The target was a DUF3461 family protein from Oceanisphaera, or possibly a single domain of it. The site was largely helical, bordered by a short strand and by loops carrying acidic residues, and the binder was a nanobody.

Target sequence: MSDFPTLIAMGIENTRAIARFKVCHTSTEDQLKIYFHPAQDGCQPASLKFGFSHQDDKTVLGQALSELHLLLGEEPSTTDAKLAIAENLTNLEQVMHAKMEEIRQRLASL

Starting nanobody: QVQLQESGGGLVQAGGSLRLSCAASGSSIRGKIMGWYRQAPGKQREFVAISFSSNRNYAGSVKGRFTISRDNAKNTVYLQMNSLEPEDTAVYYCNVLEGRTLYWGQGTQVTVSA

A model of the two together, with the target as the first chain:
């Protein structure tokens, strides 16, 4: 049973095969590179690369990074940490906004 | 909640082609990871192809023969399968990642005869 739906959706059915990952930031996109154990050599390891345009919604990248950090226990780079924190802040804001709307509606009905 | 319906499966002779469709309803597929997987009798389900933004990734066994594409206006993802061989016989499933939940279609049977 996998607890990593984003990684599975990205075509990685055996998450235990993941050895490491990194995010590369270019002028036009962020690139998530995932490297696997069985086919690795020093120059051309078996890997998958995913591009995320700077104009793309970063939700999938944030979800993938959260799953990778949970899976591997690795400390993210500063940029990875910013993306994960931004996702957490967005989720918290949505929950708080929904709660405030509920409270406002209850006050209005008095 | 997104619902997926595959179609286009059937019986085809080796060397033939088929195009599978996966129509989504209940949510837009724009910007989401969509994929094709297959399961042959007695085997585990295996990855075939994914489409996400500009990314297109394929299993090694189908690379060069299969092409995933999408039409966001029709809310549909496609799998063009060329040069089919008997080992491609399987039930083909599409999926989509909605939030943190994978949603799967019911599958369409593809049978490739020698």
């Amino acid at each position: 049973m996998s607890d990593f739906p984003t990684l599975i959706a990205m075509g990685i059915e055996n998450t235990r095969a993941i050895a490491r990952f990194k995010v590369c930031h270019t002028s036009t996109e962020d690139q998530l590179k995932i490297y696997f154990h069985p086919a690795q050599d020093g120059c051309q390891p078996a890997s998958l690369k995913f591009g995320f345009s700077h104009q793309d919604d970063k939700t999938v990248l944030g979800q993938a990074l959260s799953e990778l950090h949970l899976l591997l226990g690795e400390e993210p780079s500063t940029t990875d940490a910013k993306l994960a924190i931004a996702e957490n802040l967005t989720n918290l804001e949505q929950v708080m906004h929904a709660k405030m709307e509920e409270i406002r509606q209850r006050l209005a009905s008095l | 909640q997104v619902q997926l319906q595959e179609s286009g499966g059937g019986l085809v002779q080796a060397g033939g082609s088929l195009r599978l469709s996966c129509a989504a309803s209940g949510s837009s597929i724009r910007g989401k990871i969509m994929g094709w997987y297959r399961q042959a009798p007695g085997k585990q389900r295996e990855f075939v192809a994914i489409s996400f933004s500009s990314n297109r990734n394929y299993a090694g066994s189908v690379k060069g023969r299969f092409t995933i594409s999408r039409d966001n206006a029709k809310n549909t993802v496609y799998l063009q399968m060329n040069s089919l061989e008997p080992e491609d016989t399987a039930v083909y499933y599409c999926n989509v990642l909605e939030g943190r939940t994978l949603y799967w279609g019911q599958g369409t049977q593809v049978t490739v005869s020698a």

Residues are numbered sequentially along each chain, not by an antibody scheme. All structures and binding outcomes here were computed predictions, not measurements. Each variant was made from the best design so far, called the parent sequence.

## Variant 1: T101V

T101V changed a CDR3 threonine that had no consistent contact with the target. The binder bearing it was predicted to perform like the parent sequence, which stayed in place. Valine found no partner either, which probably explains the indifference, although binder N55 gained a contact with target G51.

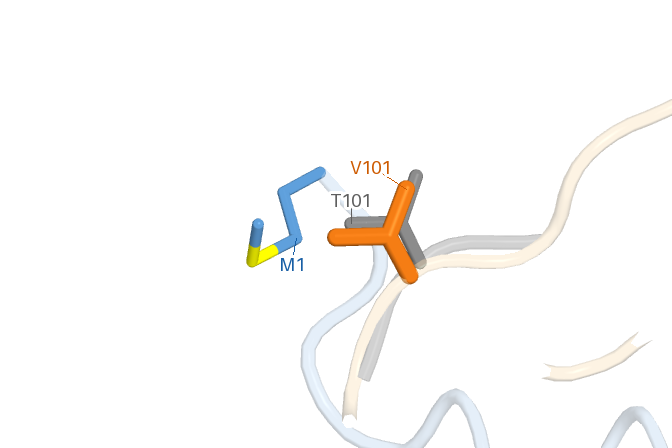
T101V and target M1, with the old side chain in gray, the new one in orange and the target in blue. Dashes in these pictures mark polar contacts in a single prediction; some don't hold up in repeat predictions, and the text doesn't count them.

## Variant 2: I33L, F52Y and N55L

In CDR1, I33 rested against target A9 and V60. In CDR2, F52 touched V60 and the target's own F52, while N55 lay on target F50 and hydrogen-bonded to the backbone of G51. With I33L, F52Y and N55L swapped in, predicted binding ended up stronger, and this became the parent sequence.

L33 additionally reached target M10. Y52 kept the ring contacts and added hydrogen bonds to the backbone and side chain of target D57, while L55 stayed on F50 without its predecessor's hydrogen bond. Better coverage of nonpolar surface may have helped, but no single substitution can take the credit.

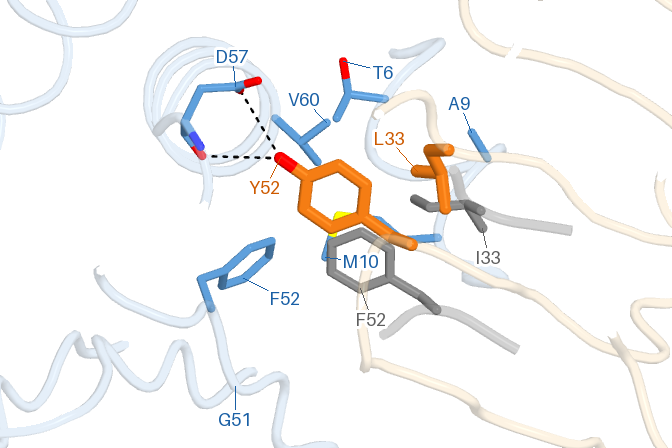
I33L and F52Y among target A9, M10, F52, D57 and V60.

## Variant 3: R100T and L102Y

In CDR3, R100 leaned on target Q63 and now formed a salt bridge with E87, while L102 covered target I8 and A9. The R100T and L102Y variant was predicted to perform far worse than the parent sequence. It could not be placed reliably on the target, so the lost charge and the bulky tyrosine are only suspects.

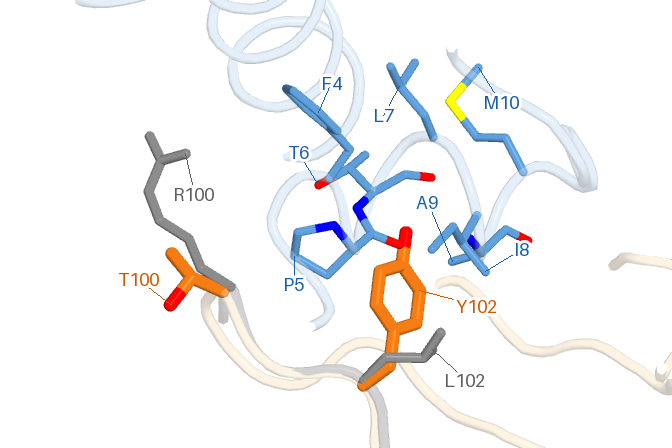
R100T and L102Y overlaid on the parent's pose, near target P5, I8 and A9.

## Variant 4: L33F and L97P

Binder L33 touched target A9, M10 and V60, and L97 in CDR3 sat against target P5, T6 and A9. The binder bearing L33F and L97P underperformed the parent sequence by a wide predicted margin. No dependable complex emerged. Proline restricts the backbone and lacks an amide hydrogen, so it may have distorted the start of CDR3.

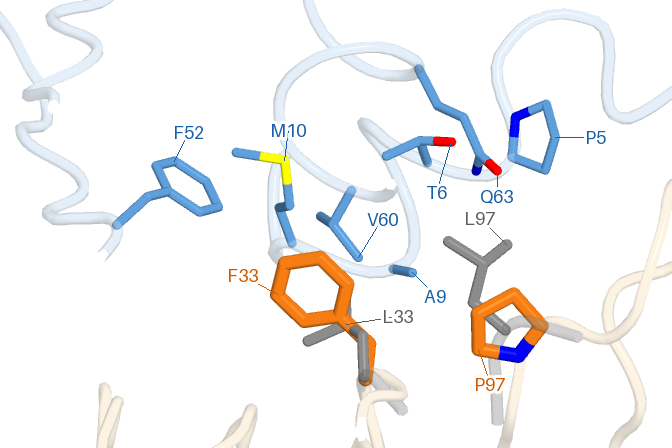
L33F and L97P superimposed on the parent's pose, with target P5, T6, A9, M10 and V60.

## Variant 5: L97Y and L102R

The CDR3 leucines L97 and L102 together covered P5, T6, I8 and A9 on the target's first helix. Swapping in L97Y and L102R left a much weaker predicted binder, with no trustworthy binding geometry. A large ring and a charged side chain may have been poor partners for this mostly nonpolar surface.

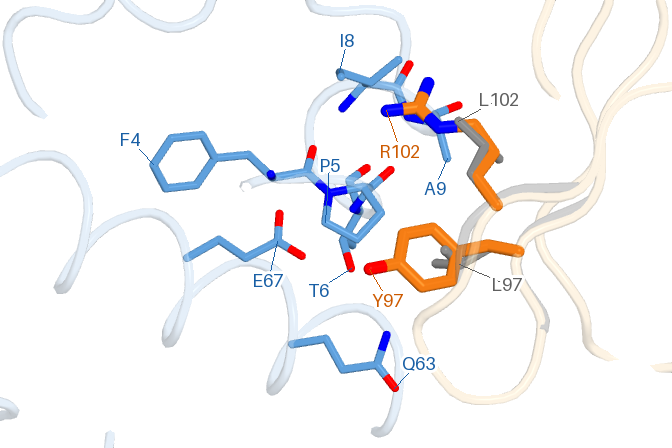
L97Y and L102R laid onto the parent's pose beside target P5, T6, I8 and A9.

## Variant 6: L33F

Here L33F came alone, replacing the leucine that met target A9, M10 and V60. This variant performed worse than the parent sequence in the prediction.

The ring kept those contacts and reached target F52, and framework Y37 picked up target E13. However, binder Y52 lost touch with V60, suggesting that the larger residue crowded its neighbor. Touching more of the target need not mean fitting it better.

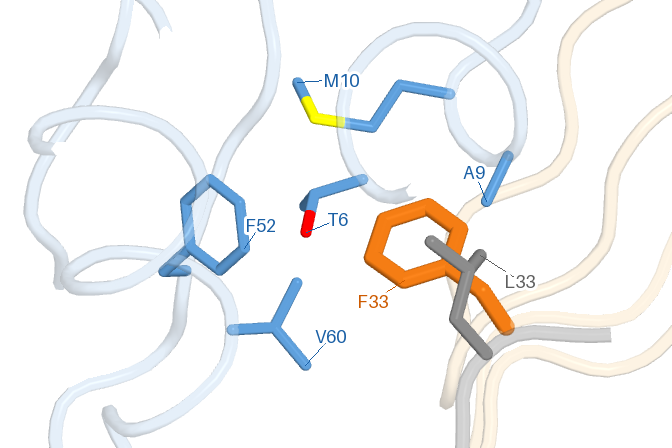
L33F amid target A9, M10, F52 and V60.

## Variant 7: L55A

L55A shortened the CDR2 leucine lying on F50 in the target's strand. The binder bearing it was predicted to underperform the parent sequence. Alanine lost F50 and only grazed target G51, so the position seems to need a side chain long enough to reach the aromatic ring.

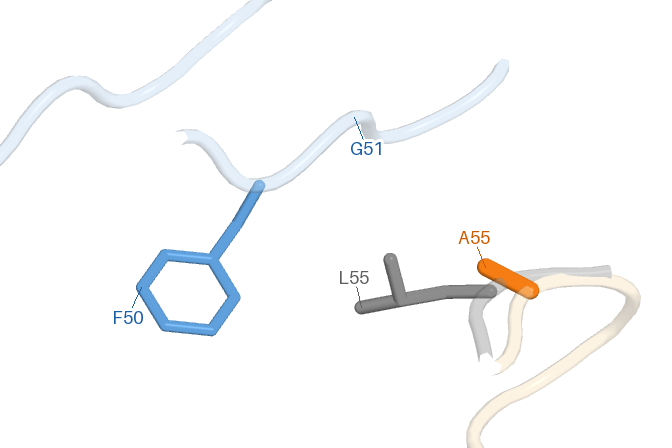
L55A beside target F50 and G51.

## Variant 8: G99Q and R100L

The backbone of binder G99 hydrogen-bonded to target Q63, and neighboring R100 engaged both Q63 and E87. With G99Q and R100L swapped in, computed binding ended up weaker.

Q99 made no lasting contact, while L100 touched target P5 and Q63 but could not form a salt bridge. Binder S54 gained a hydrogen bond to target D56. Losing the loop's polar contacts together may have mattered, as may a change in its shape.

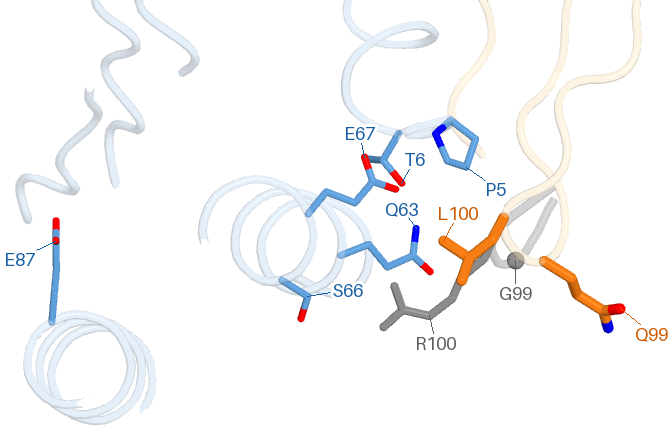
G99Q and R100L near target P5, Q63 and E87.

## Variant 9: L33I, Y52F and N57Q

L33I and Y52F restored the starting residues where leucine touched target A9, M10 and V60 and tyrosine engaged target F52, D57 and V60. N57Q lengthened a CDR2 residue resting on target F50. Against the target, this variant was predicted to perform worse than the parent sequence.

I33 lost M10, binder F52 could not hydrogen-bond to D57, and Q57 only brushed target M10, L48 and F50. Any of these changes could have contributed.

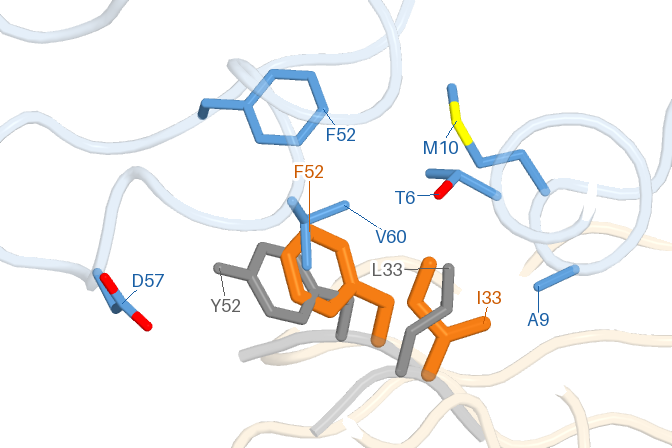
L33I and Y52F with target A9, M10, F52, D57 and V60.

## Variant 10: Y52F, G99D and R100S

Binder Y52 and G99 hydrogen-bonded to target D57 and Q63, respectively, and R100 paired with target E87. The binder bearing Y52F, G99D and R100S fell far short of the parent sequence in the prediction. Its placement was uncertain, though making CDR3 more negative near the acidic E87 is a plausible cause.

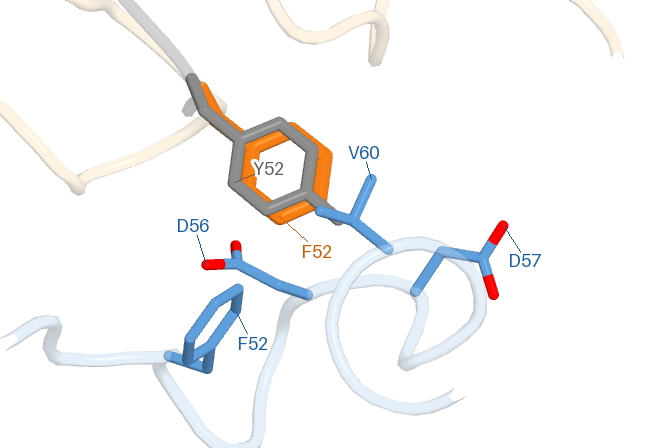
Y52F near target F52, D56, D57 and V60.

## Variant 11: Y52L, S53N and L97N

Binder Y52 met target F52, D57 and V60, binder S53 hydrogen-bonded to target D56, and L97 covered target P5, T6 and A9. Swapping in Y52L, S53N and L97N gave a far weaker predicted binder. There was no convincing complex to inspect, but a polar amide at 97 may have suited the first helix poorly.

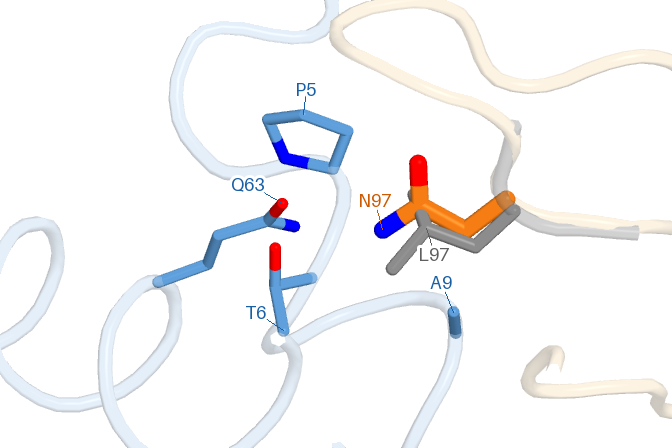
L97N overlaid on the parent's pose, with target P5, T6, A9 and Q63.

## Variant 12: L102P

L102P replaced the leucine over target I8 and A9. The variant was predicted to perform far worse than the parent sequence, and its position on the target was unresolved. This substitution was enough on its own, perhaps because proline both removed leucine's reach and disturbed the CDR3 backbone.

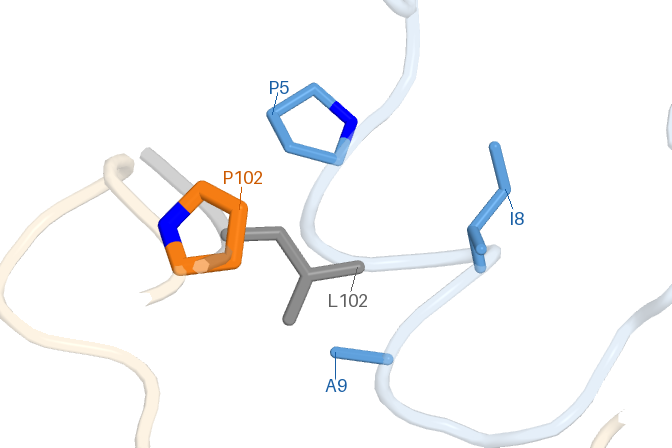
L102P beside target P5, I8 and A9.

## Variant 13: L33M, R100H and L102I

Binder L33 contacted target A9, M10 and V60, R100 met target Q63 and E87, and L102 lay on target I8 and A9. The binder bearing L33M, R100H and L102I was predicted to perform like the parent sequence and was not kept.

M33 preserved leucine's contacts, I102 added target P5, and binder Y37 gained E13. H100 held Q63 without the salt bridge. Similarly sized nonpolar residues appeared acceptable at 33 and 102, although gains and losses could have canceled.

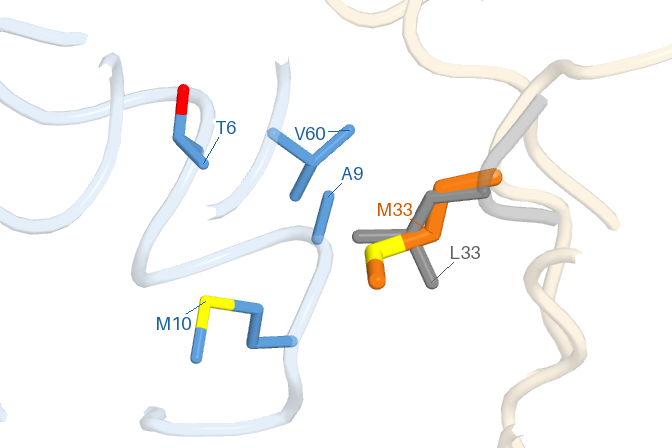
L33M among target T6, A9, M10 and V60.

## Variant 14: Y52L

Binder Y52 pressed against target F52 and V60 and hydrogen-bonded to D57. With Y52L alone swapped in, modeled binding ended up about level with the parent sequence, which was retained.

Leucine kept the nonpolar contacts but lost the bonds to D57. Binder S53 also lost its bond to target D56, while Y37 gained one to the backbone of target A9. Nonpolar packing may therefore be the main job at 52.

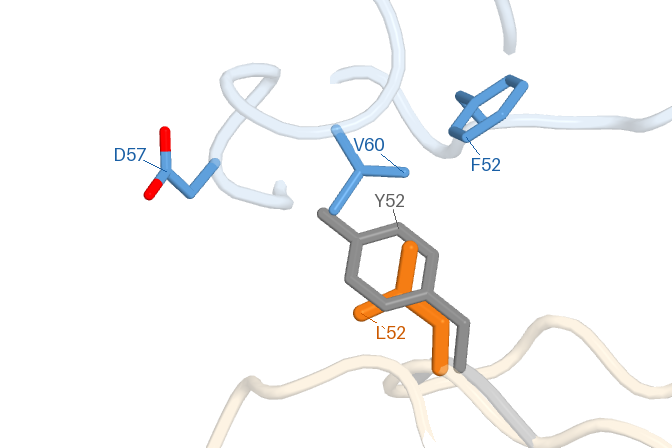
Y52L with target F52, D57 and V60.

## Variant 15: I50L

In CDR2, I50 touched target M10 and F50. The I50L variant was predicted to perform better than the parent sequence and replaced it.

L50 kept M10 but let go of F50, and binder Y37 gained target E13, as it also had in variants that did not improve. These contacts do not explain the gain. Moving the side chain's branch away from the backbone may simply have eased the fit.

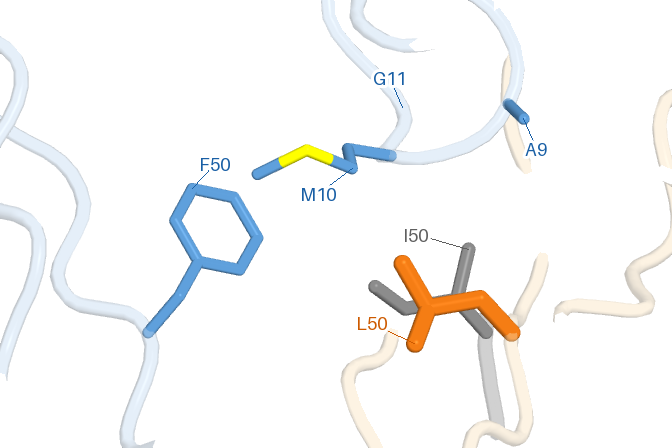
I50L near target A9, M10, G11 and F50.

## Variant 16: L97M and L102M

L97M and L102M replaced the leucines spanning target P5, T6, I8 and A9. The binder bearing both was predicted to underperform the parent sequence severely, and no reliable arrangement was found. Since methionine is also nonpolar, leucine's branched shape may matter at one or both positions.

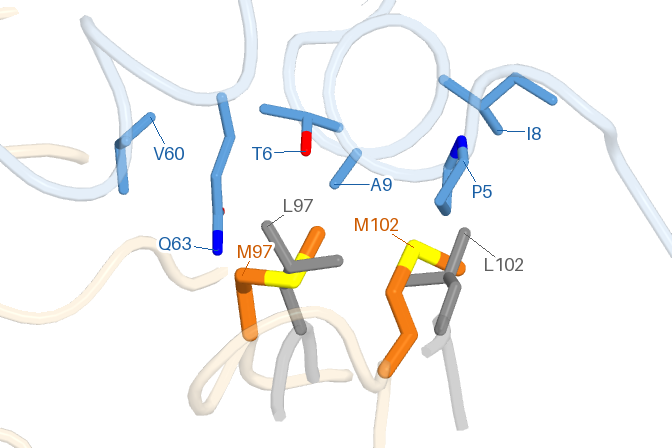
L97M and L102M beside target P5, T6, I8 and A9.

## Variant 17: R100K

Binder R100 still lay against target Q63 and paired with E87. Swapping in R100K left predicted binding much like that of the parent sequence, so arginine stayed. Lysine only skimmed target P5 and Q63 and made no salt bridge, suggesting that the pairing with E87 contributed little by itself.

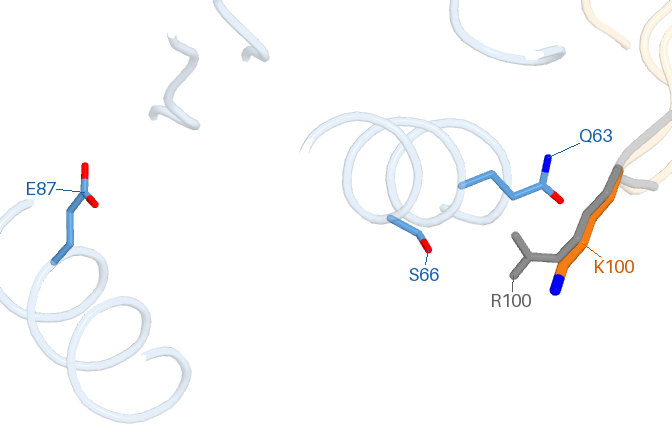
R100K with target Q63, S66 and E87.

## Variant 18: L33A and L97A

Binder L33 now touched target A9 and V60, and L97 remained on target P5, T6 and A9. The L33A and L97A variant performed far worse than the parent sequence in the prediction. It yielded no credible pose, but trimming both leucines to methyl groups probably removed much of the packing around A9.

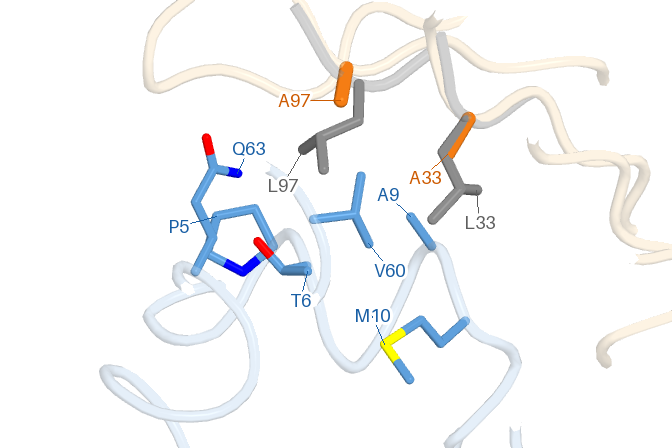
L33A and L97A laid onto the parent's pose, with target P5, T6, A9 and V60.

## Variant 19: S53Y and G99H

Binder S53 touched and hydrogen-bonded to target D56, and the G99 backbone bonded to target Q63. The binder bearing S53Y and G99H was predicted to outperform the parent sequence, and both substitutions were kept.

Those hydrogen bonds disappeared. Y53 instead lay against target D56 and D57, while H99 only grazed target Q94 and V95. Binder S54 gained hydrogen bonds to D56, and Y52 bonded to the backbone of target V60. A better-seated CDR2 is a reasonable explanation, though neither substitution was tested alone.

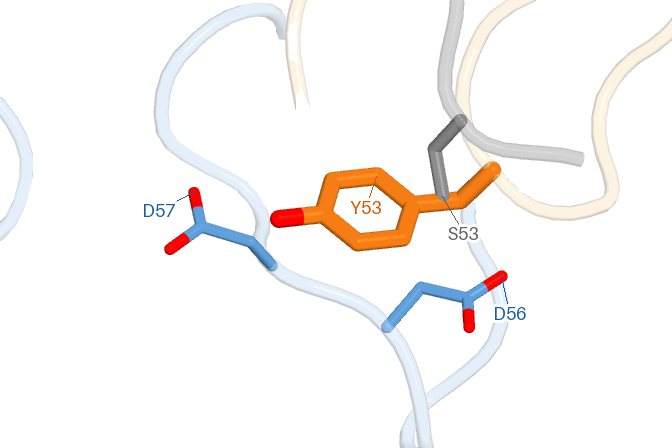
S53Y beside target D56 and D57.

## The final design

Variant 19 was the best overall, carrying I33L, I50L, F52Y, S53Y, N55L and G99H. It was predicted to bind far better than the starting nanobody, with a confidently modeled interface.

Final nanobody: QVQLQESGGGLVQAGGSLRLSCAASGSSIRGKLMGWYRQAPGKQREFVALSYYSLRNYAGSVKGRFTISRDNAKNTVYLQMNSLEPEDTAVYYCNVLEHRTLYWGQGTQVTVSA

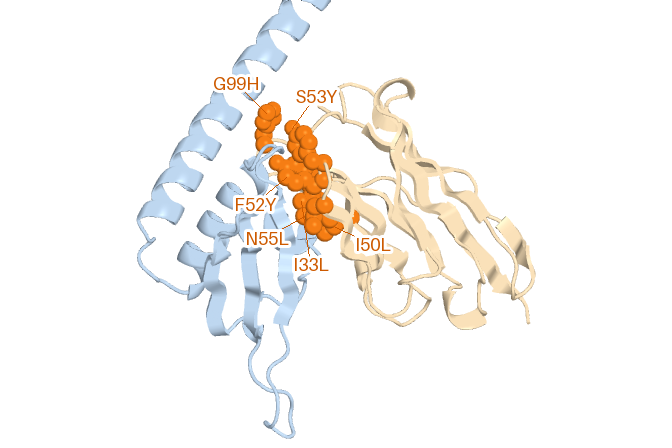
The final complex, with the target in pale blue, the binder in pale orange and side chains that differ from the start as orange spheres.

## What this target wants

The predictions favored closely fitting aliphatic side chains around the target's first helix. Binder L97 covered P5 and T6, L102 covered I8 and A9, L33 bridged A9 and V60, and L50 met M10. Methionine at 33 and isoleucine at 102 were tolerated in one combination. Every variant that replaced L97 fared far worse, although each also carried other substitutions.

Along the target's strand and acidic loop, the predictions favored leucine over alanine at binder position 55, against target F50, and accepted tyrosine or leucine at 52, against target F52 and V60. Tyrosine at 53, introduced with H99, lay along target D56 and D57 while binder S54 supplied hydrogen bonds. The framework contributed too, with Y37, R45 and F47 covering target I8, G11 and E13, though these positions were never varied. The salt bridge from binder R100 appeared dispensable.

The predictions argued against proline at 102, phenylalanine at 33 and alanine at 55. Less specifically, they disfavored combinations that put bulky, polar, tiny or more flexible residues in place of the CDR3 leucines, or that replaced G99 and R100 together.